Target, the bacterial large ribosomal subunit protein uL22: MTATAALRHLRMSPRKLRPLCNEVRGKKVGDAVSFLMACRRKAAVPLLKLVRSAVANADRKGGVDVDNLYIRELLCDQGVTMKRWLTRAKGSASPILKRSSHLKVVLDEFTQ

Starting antibody Fv, numbered sequentially along each chain: VH: QVQLVESGGGVVQPGRSLRLSCAASGFTFSDRSMHWVRQAPGKGLEWVAIIKKNSKFKYYADSVKGRFTISRDNSKNTLHLQMNSLRAEDTAIYYCARTIGDDLLALLSYAMDVWGQGTTVTVSS VL: QSVLTQPPSVSEAPRQRVTISCSGSSSYIDRNGVNWYQQFPGKAPKLLIYYDNQRHSGVSDRFSGSKSGTSASLAISGLQSEDEAYYYCAAYDYDERVVVFGGGTKLTVL

Co-folded model of the target and the binder:
Amino acid sequence: MTATAALRHLRMSPRKLRPLCNEVRGKKVGDAVSFLMACRRKAAVPLLKLVRSAVANADRKGGVDVDNLYIRELLCDQGVTMKRWLTRAKGSASPILKRSSHLKVVLDEFTQ
Amino acid sequence: QVQLVESGGGVVQPGRSLRLSCAASGFTFSDRSMHWVRQAPGKGLEWVAIIKKNSKFKYYADSVKGRFTISRDNSKNTLHLQMNSLRAEDTAIYYCARTIGDDLLALLSYAMDVWGQGTTVTVSS
Amino acid sequence: QSVLTQPPSVSEAPRQRVTISCSGSSSYIDRNGVNWYQQFPGKAPKLLIYYDNQRHSGVSDRFSGSKSGTSASLAISGLQSEDEAYYYCAAYDYDERVVVFGGGTKLTVL
């Protein structure tokens, strides 16, 4: 049995998300949540939201023990990049890149 | 109002059996995992068993494995504990308890937000 | 024998702050978070804190929880005589699929 969730158009760059994705990919859901709850980085917040959604989807299907769920896949894709301009002295401008991300998680059951 | 009421306690001899019941009201019983927790006289809390809202998943403390069986009847909003081969060490107040809420942290915590008043089991010769 | 270790007792004067500790292995403290219960003599336990620091509905903000490494703490600020009770920590063991309680701490308000 699998359950999925996605967060699209997240206003946070993949650079901030992927290290946390790599830390939690393959973990049991409980271990991933424990890690993310202890993590002080802002990127933990959307990852917790994503895992929350996937666990809720698995729980609604029934026939699953949440303790038997693990993160089989956790994908972080680059989304739309927006440009903004920082005004500099003497009429020049420098671009500021505002990156976005798409997250997808796949939960699966592990055999005891 | 949310309520849990235990029943079925009593005095029994070692080696005998006893069946505890817990009647639940004021919430959707089928949406919550349920526990039994016991407390020997003058002692601390000891977790006994859990049954998940999917009645297929049941787990027990080592001290009761093979002797106790937790079960539920979602149509009657009742939780049960079948206690076989009772020992003096099983003497305690037995509480039924409901697992907290529906968010992720609640699900993973296994915290118990509503407790009954308990039913007393005494195993003595 | 408890895998979660609490001091047997703590005491403090009214209106002060007290901290009750709970220590154990990483499989208990790190994985599912730590829950805290209050129990008055002759009564069922009452949930105060779940998953380290989540205050249960209706619990005073004088109660707070925290965790650092393999140690969790319950803090009670503005101590009142009504806080005199037993306090238990609890945690979950992922590998054995069981809940464990600490031995309990008796709080005395001096």
């Amino acid at each position: 049995m699998t359950a999925t969730a996605a967060l699209r158009h997240l206003r946070m760059s993949p650079r901030k998300l992927r290290p946390l994705c790599n830390e939690v990919r393959g973990k049991k859901v409980g271990d991933a949540v424990s890690f993310l709850m202890a993590c002080r980085r802002k990127a933990a917040v959307p990852l917790l939201k994503l895992v929350r959604s996937a666990v809720a989807n698995a729980d609604r299907k029934g026939g699953v023990d949440v303790d038997n769920l693990y993160i089989r896949e956790l994908l972080c894709d680059q989304g739309v990049t927006m440009k903004r301009w920082l005004t500099r002295a003497k009429g020049s401008a420098s671009p500021i890149l505002k990156r976005s991300s798409h997250l997808k998680v796949v939960l699966d059951e592990f055999t005891q | 109002q949310v309520q849990l009421v235990e029943s079925g306690g009593g005095v029994v001899q070692p080696g005998r059996s006893l069946r505890l019941s817990c009647a639940a009201s004021g919430f959707t019983f089928s949406d919550r995992s349920m526990h039994w927790v016991r407390q020997a006289p003058g002692k601390g809390l000891e977790w006994v068993a859990i049954i998940k809202k999917n009645s297929k998943f049941k787990y027990y403390a080592d001290s009761v494995k093979g002797r106790f069986t937790i079960s539920r009847d979602n149509s009657k909003n009742t939780l049960h504990l079948q206690m076989n081969s009772l020992r003096a060490e099983d003497t305690a107040i037995y509480y039924c308890a409901r697992t907290i809420g529906d968010d992720l942290l609640a699900l993973l915590s296994y915290a118990m937000d509503v407790w009954g008043q308990g039913t007393t089991v005494t195993v003595s010769s | 024998q408890s895998v979660l270790t609490q001091p047997p007792s703590v005491s403090e004067a009214p209106r002060q702050r007290v901290t009750i500790s709970c220590s154990g292995s990483s499989s208990y403290i790190d994985r599912n978070g730590v829950n805290w219960y209050q129990q008055f003599p002759g009564k069922a336990p009452k949930l105060l804190i779940y998953y380290d620091n989540q205050r249960h509905s209706g619990v005073s903000d004088r109660f707070s929880g925290s965790k650092s490494g393999t140690s969790a703490s319950l803090a009670i600020s503005g101590l009142q005589s009504e806080d005199e009770a037993y306090y238990y920590c609890a945690a979950y063991d992922y590998d054995e699929r069981v809940v464990v309680f600490g031995g309990g701490t008796k709080l005395t308000v001096l």

All structures and binding effects described here were computed, and none was measured.

## Step 1: light 31

Light Arg31 was mutated to Tyr, and the modelled interface deteriorated. In CDR-L1, the arginine had formed a salt bridge with target Asp31, although it also lay near the like charge of target Lys28. Tyrosine only grazed target Ser34. Losing the bridge apparently cost more than relieving the repulsion saved, so the starting design remained the running best.

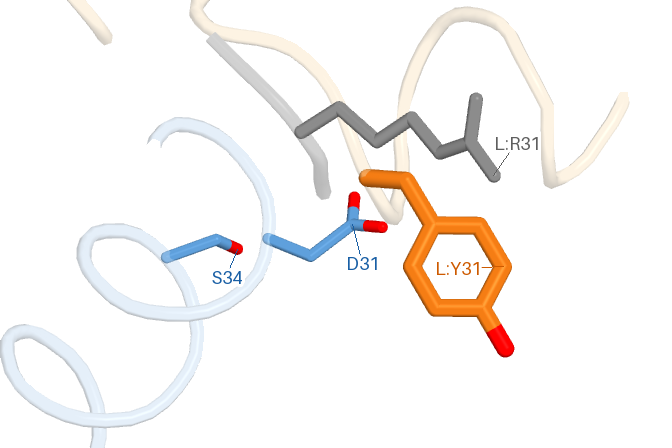
Light Arg31 to Tyr near target Asp31 and Ser34, with the old side chain gray, the new one orange and target residues blue. Throughout, dashed lines are the polar contacts of just the one model drawn; the text follows the consensus of the predictions, so the two can differ.

## Step 2: light 30 and 97

Light Asp30 to Gly, together with light Arg97 to Lys, left computed binding about level. Position 30 kept its hydrogen bond to target Ser34, which ran through the backbone. In CDR-L3, Arg97 had bridged to target Asp65, hydrogen-bonded to Asn68 and rested against Asp67 and Gln112. Lysine concentrated on Asp67, with packing and a salt bridge, perhaps a fair exchange. Neither mutation was kept.

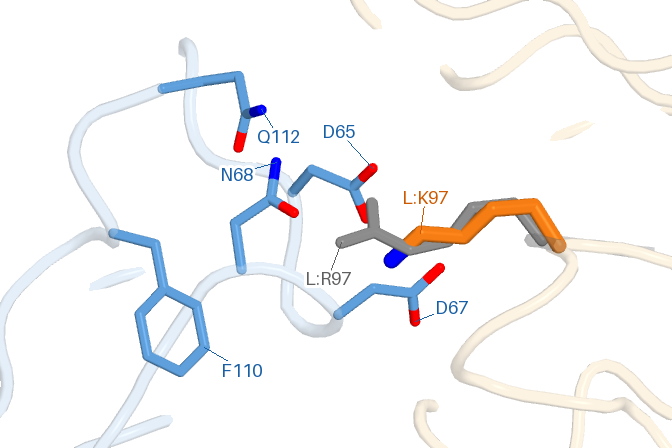
Light Arg97 to Lys, with target Asp65, Asp67, Asn68, Phe110 and Gln112.

## Step 3: heavy 59

Mutating heavy Tyr59 to His made no appreciable difference to the score. This CDR-H2 tyrosine had only brushed target Asp65, and histidine found no stable contact, so there was probably little to lose. Tyrosine stayed.

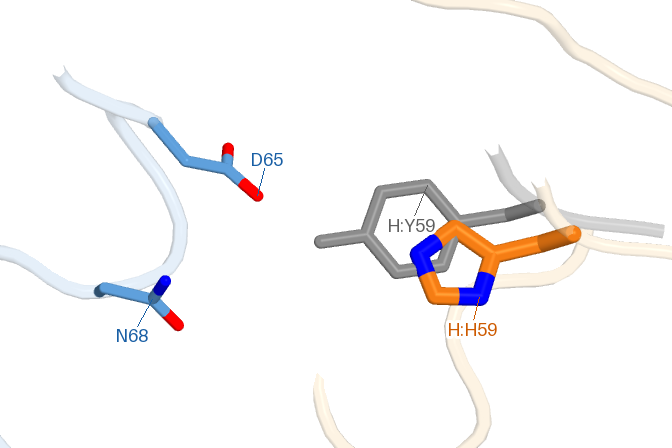
Heavy Tyr59 to His, with target Asp65 and Asn68.

## Step 4: light 97

With light Arg97 to Lys on its own, the modelled interface was essentially unchanged. Lysine still lay against target Asp67 and hydrogen-bonded to Asn68, but gave up the bridge to Asp65 and the contact with Gln112. Either positive side chain seemed to suit this acidic loop. The running best kept arginine.

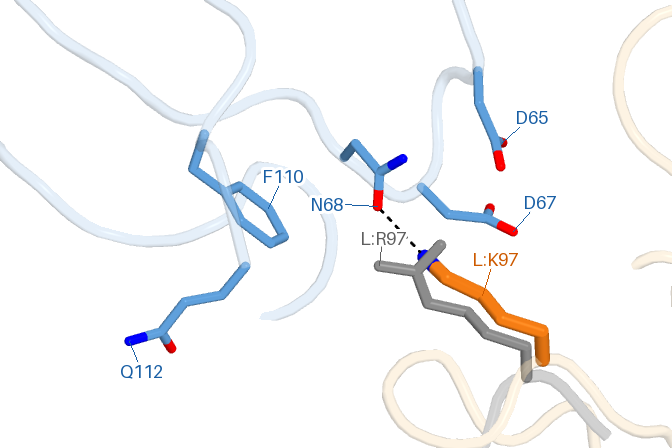
Light Arg97 to Lys as a single mutation, with target Asp65, Asp67, Asn68, Phe110 and Gln112.

## Step 5: heavy 110

Heavy Tyr110 to Arg scored on a par with the running best. The CDR-H3 tyrosine had pressed against target Asp67 and hydrogen-bonded to it, whereas arginine formed salt bridges with Asp65 and Asp67. Heavy Lys52 already paired with those aspartates, which may explain why extra positive charge brought no gain. The mutation was not retained.

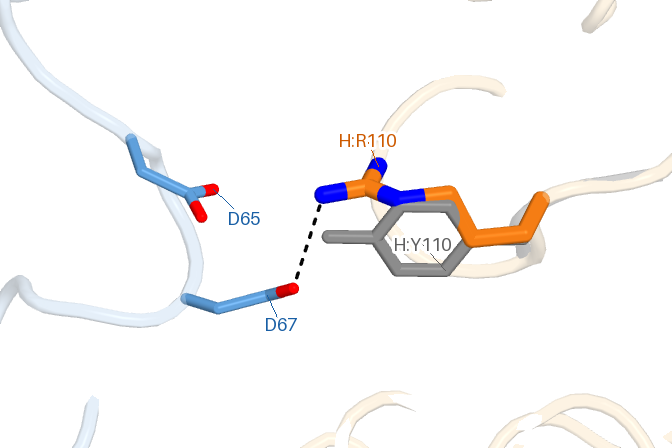
Heavy Tyr110 to Arg, with target Asp65 and Asp67.

## Step 6: light 94

Computed binding held steady when light Tyr94 was mutated to Thr. In CDR-L3, tyrosine had packed against target Gly30 and Asp67 and hydrogen-bonded to the Gly30 backbone. The smaller threonine replaced all this with a hydrogen bond to Asp67, which may have offset the lost packing. The running best was unchanged.

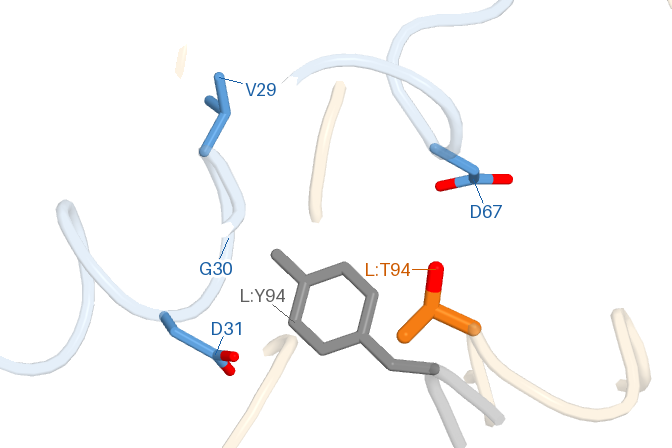
Light Tyr94 to Thr, with target Val29, Gly30, Asp31 and Asp67.

## Step 7: heavy 53 and light 92

Heavy Lys53 to Gly was combined with light Tyr92 to Phe, and computed binding went down sharply. Glycine in CDR-H2 could not replace the lysine's salt bridge to target Asp59. Phenylalanine in CDR-L3 still packed against target Asp67, but lacked the hydroxyl that had hydrogen-bonded to it. Either loss could have mattered, and the pair was discarded without their effects being separated.

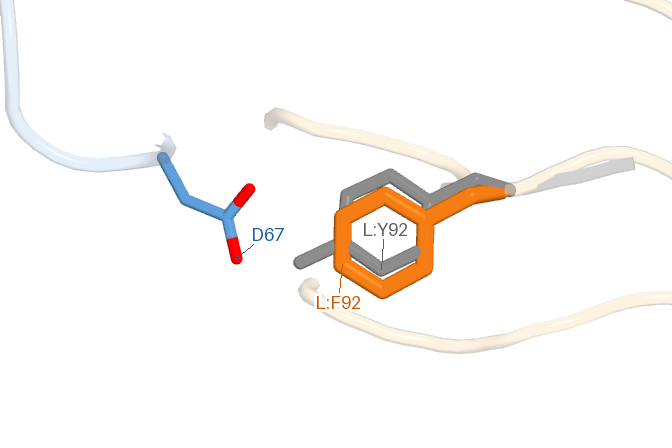
Light Tyr92 to Phe, with target Asp67.

## Step 8: heavy 104

Heavy Leu104 to Lys was inferior by the score. From CDR-H3, leucine had nestled against target Val33, Arg52 and Val55, a largely nonpolar helical patch. Lysine left the valines to lie along Arg52, Ser53 and Ala56, hydrogen-bonding to Ser53.

Elsewhere, heavy Leu108 lost target Gly30, while heavy Leu107 gained packing with Asp59 and light Tyr94 gained hydrogen bonds to Asp31. These gains apparently did not make up for uncovering the valines and bringing a positive charge near Arg52. Leucine was kept.

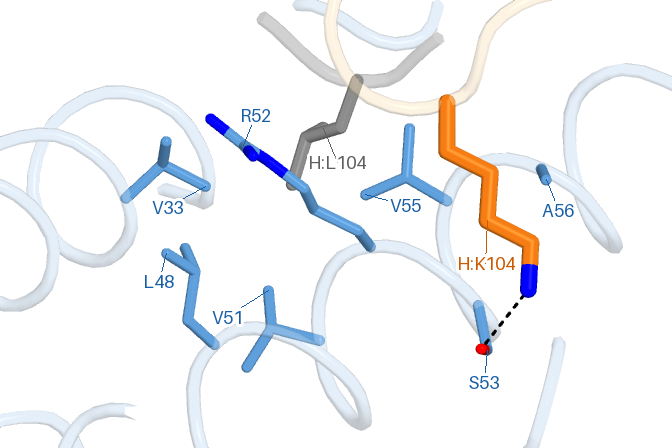
Heavy Leu104 to Lys, with target Val33, Leu48, Val51, Arg52, Ser53, Val55 and Ala56.

## Step 9: light 51

After light Tyr51 was mutated to Asp, the modelled interface deteriorated severely. The CDR-L2 tyrosine had made only glancing contact with target Gly30, Val33, Ser34 and Met37, and aspartate just skimmed Met37. Those faint contacts alone did not explain so large a drop.

The ring may have supported CDR-H3, since heavy Leu104, Leu108 and Tyr110 lost packing with target Val33, Gly30 and Asp67, respectively. New contacts, including heavy Leu105 with target Arg52, did not compensate, and the mutation was dropped.

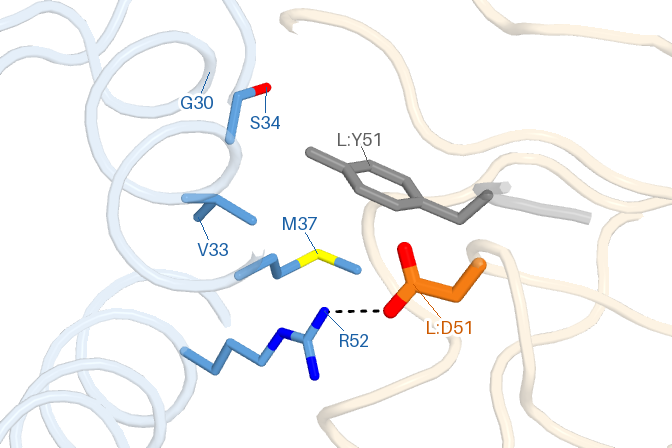
Light Tyr51 to Asp, with target Gly30, Val33, Ser34, Met37 and Arg52.

## Step 10: heavy 52 and light 97

Heavy Lys52 to Asn with light Arg97 to Asn was far inferior by the score. Lys52, in CDR-H2, had formed salt bridges with target Asp65 and Asp67, and Arg97 had engaged the same loop. The mutant could not be placed reliably on the target, so its contacts were unknown. Withdrawing positive charge from the acidic loop was a plausible cause, though neither mutation could be singled out. Both were set aside.

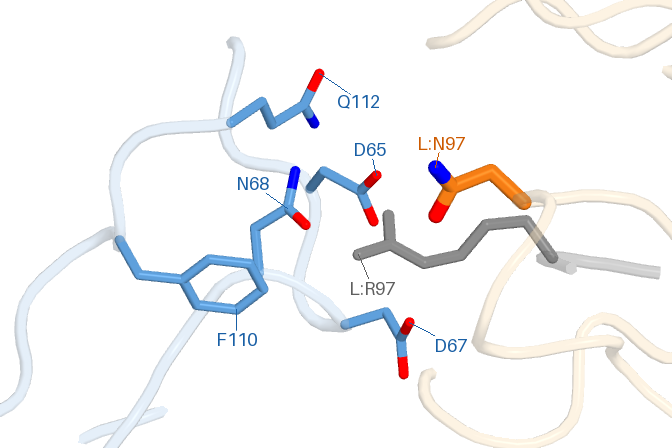
Light Arg97 to Asn, with target Asp65, Asp67, Asn68, Phe110 and Gln112.

## Step 11: heavy 108 and light 92

Mutating heavy Leu108 to Pro and light Tyr92 to Lys sent computed binding down. Leucine had covered target Gly30 and Val33, whereas proline met Val66 instead. Lysine traded the tyrosine's packing and hydrogen bond at target Asp67 for a salt bridge. Heavy Leu104 also came away from target Arg52 and Val55, and heavy Tyr110 stopped packing against Asp67. Proline may have reshaped CDR-H3, but its effect was not isolated. The running best stood.

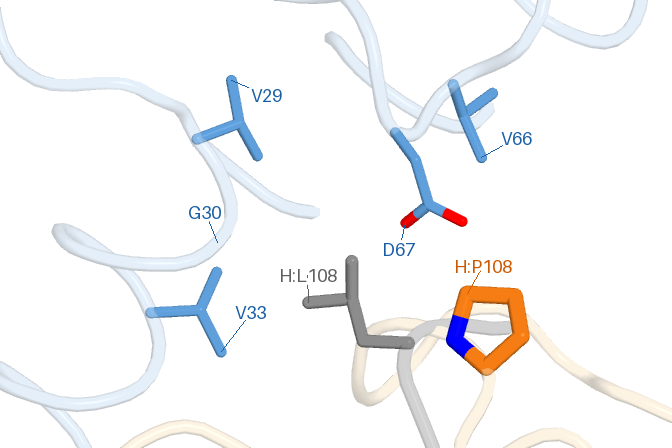
Heavy Leu108 to Pro, with target Val29, Gly30, Val33, Val66 and Asp67.

## Step 12: heavy 52 and light 31

Heavy Lys52 to Leu and light Arg31 to Gly together caused a steep fall in computed binding. Neither replacement could supply the former salt bridges, from Lys52 to target Asp65 and Asp67 and from Arg31 to target Asp31. No trustworthy arrangement of the complex emerged. As in step 10, removal of Lys52 was suspect, but it again came with the loss of another positive charge. Neither mutation was carried forward.

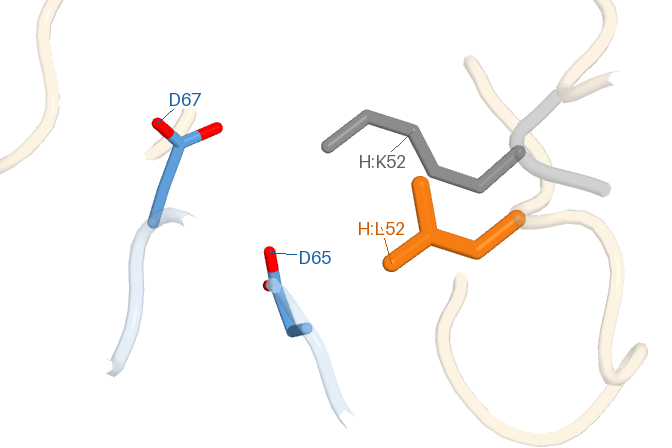
Heavy Lys52 to Leu, with target Asp65 and Asp67.

## Step 13: heavy 104

The modelled interface deteriorated with heavy Leu104 to Tyr. The ring packed against target Arg52 but lost Val33 and Val55, and heavy Leu108 again slipped off target Gly30. Tyrosine and lysine had now both failed to cover the valines, suggesting that this patch preferred a compact aliphatic side chain. Leucine remained.

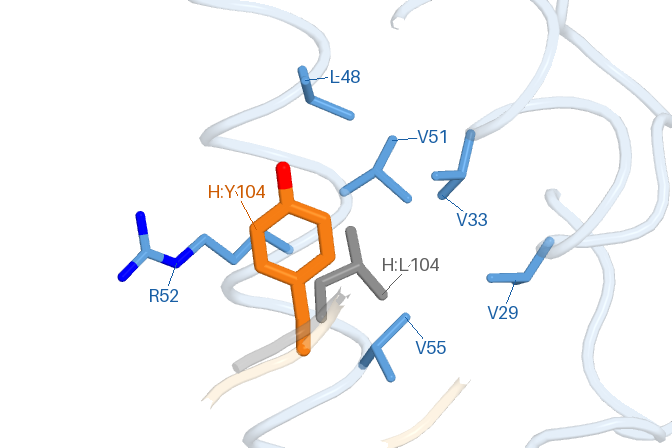
Heavy Leu104 to Tyr, with target Val29, Val33, Leu48, Val51, Arg52 and Val55.

## Step 14: light 94

Light Tyr94 was mutated to Phe, and the modelled interface improved. Without the hydroxyl, the hydrogen bond to the target Gly30 backbone disappeared, but the ring kept its packing with Gly30 and Asp67 and extended it to Asp31. Light Arg97 also gained a salt bridge with target Asp67.

Read alongside the neutral threonine result, this suggested that the original hydrogen bond was dispensable and that a plain ring could settle more favorably here. The Phe94 design became the running best.

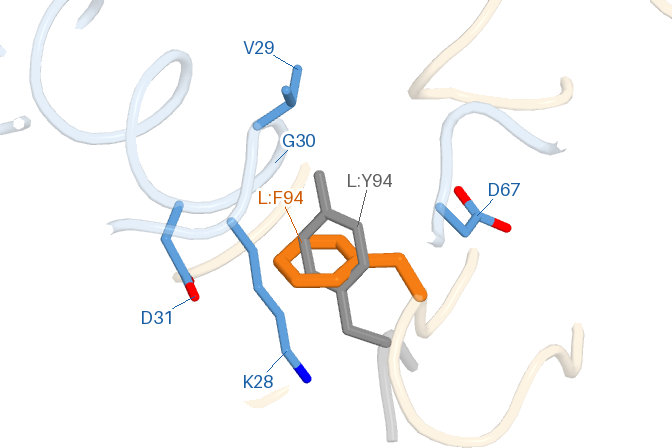
Light Tyr94 to Phe, with target Lys28, Val29, Gly30, Asp31 and Asp67.

## Step 15: light 30 and 31

Light Asp30 to Pro plus light Arg31 to Pro was inferior by the score to the Phe94 design. Position 30 lost its backbone hydrogen bond to target Ser34. Position 31 lost its salt bridge and came only fleetingly near target Asp31 and Ser34, while light Arg97 lost a hydrogen bond to the target Asp67 backbone. Adjacent prolines could have distorted CDR-L1, although the missing bridge might have been enough, as step 1 suggested. The pair was not kept.

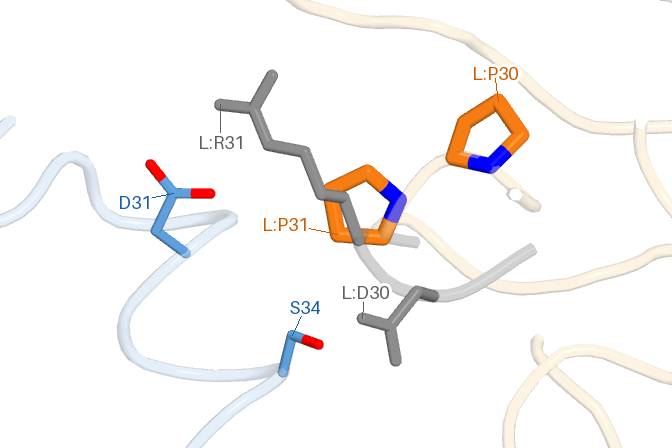
Light Asp30 to Pro and light Arg31 to Pro, with target Asp31 and Ser34.

## Step 16: heavy 57 and light 30

With heavy Phe57 to Gly and light Asp30 to Asn, computed binding went up. The CDR-H2 phenylalanine had leaned on target Asp65, and glycine made no lasting contact. Asparagine preserved the backbone hydrogen bond to target Ser34, while light Arg97 lost its hydrogen bond to the target Asp67 backbone. The contacts offered no clear explanation for the gain. Both mutations joined light Phe94 in the running best.

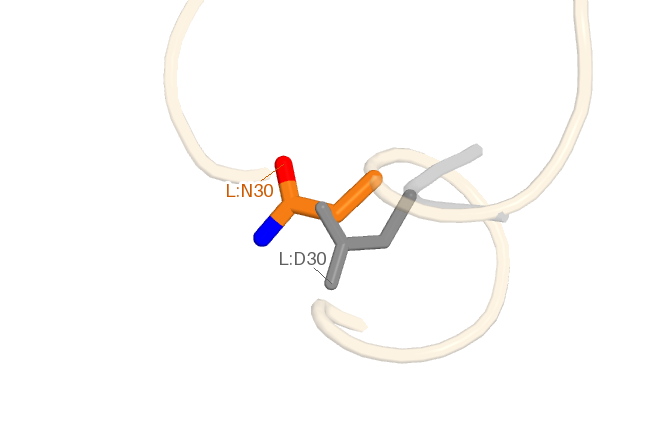
Light Asp30 to Asn, with no target residue close enough to be drawn.

## Step 17: heavy 57

Heavy Gly57 was mutated back to Phe, and computed binding went down, even though the ring again packed against target Asp65. Because light Asn30 stayed in place, this showed that glycine was itself favored in this background. A nonpolar ring may have shielded the aspartate from water without offering a polar partner, or glycine may have eased the shape of CDR-H2. The running best kept Gly57.

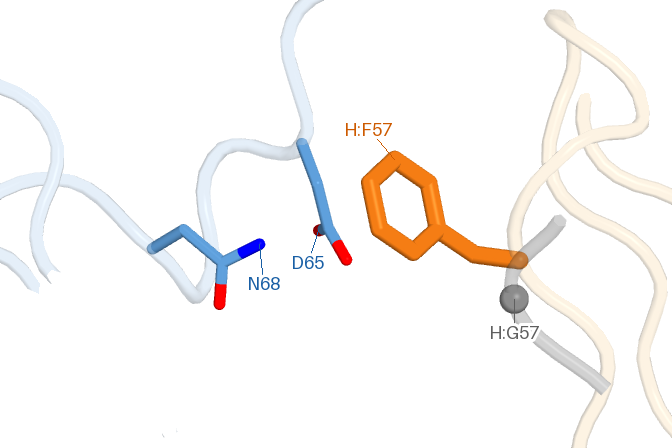
Heavy Gly57 to Phe, with target Asp65 and Asn68.

## The final design

The overall best came from step 16. It carried heavy Phe57 to Gly, light Asp30 to Asn and light Tyr94 to Phe, was superior to the start by the score, and had a confidently predicted interface.

Final sequence: VH: QVQLVESGGGVVQPGRSLRLSCAASGFTFSDRSMHWVRQAPGKGLEWVAIIKKNSKGKYYADSVKGRFTISRDNSKNTLHLQMNSLRAEDTAIYYCARTIGDDLLALLSYAMDVWGQGTTVTVSS VL: QSVLTQPPSVSEAPRQRVTISCSGSSSYINRNGVNWYQQFPGKAPKLLIYYDNQRHSGVSDRFSGSKSGTSASLAISGLQSEDEAYYYCAAYDFDERVVVFGGGTKLTVL

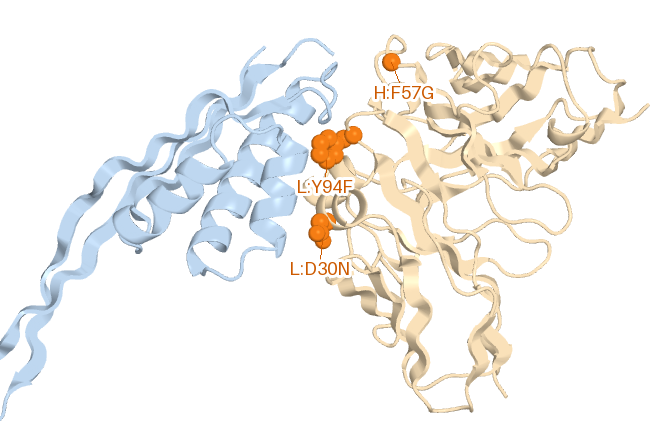
The whole final complex, with the target pale blue, the binder pale orange and side chains that differ from the start as orange spheres.

## What the target wanted

The predictions favored positive and hydrogen-bonding side chains around the target's acidic loop at Asp65 and Asp67. Heavy Lys52, light Arg97 and light Tyr92 supplied them, with heavy Tyr110 packing alongside. Lysine was tolerated at light 97 and arginine at heavy 110. Further salt bridges joined heavy Lys53 to target Asp59, light Arg31 to target Asp31, and light Asp95 to target Lys28. The evidence for Lys52, Lys53 and Tyr92 came only from paired mutations, and Asp95 was never varied.

On the target's helices, the predictions favored nonpolar cover: heavy Leu104 on Val33, Val51, Arg52 and Val55, heavy Leu108 on Gly30 and Val33, and heavy Leu105 on Met37. Phenylalanine was preferred at light 94, over target Lys28, Gly30 and Asp31, and glycine at heavy 57. Light 30 contributed a backbone contact, and the separate value of its asparagine remained unresolved.

The changes to avoid, by these predictions, were removing positive charges that faced target aspartates, placing lysine or tyrosine at heavy 104, replacing light Tyr51 with aspartate, and restoring the ring at heavy 57. Prolines in the contacting loops also warranted caution, although each was tried only alongside another mutation.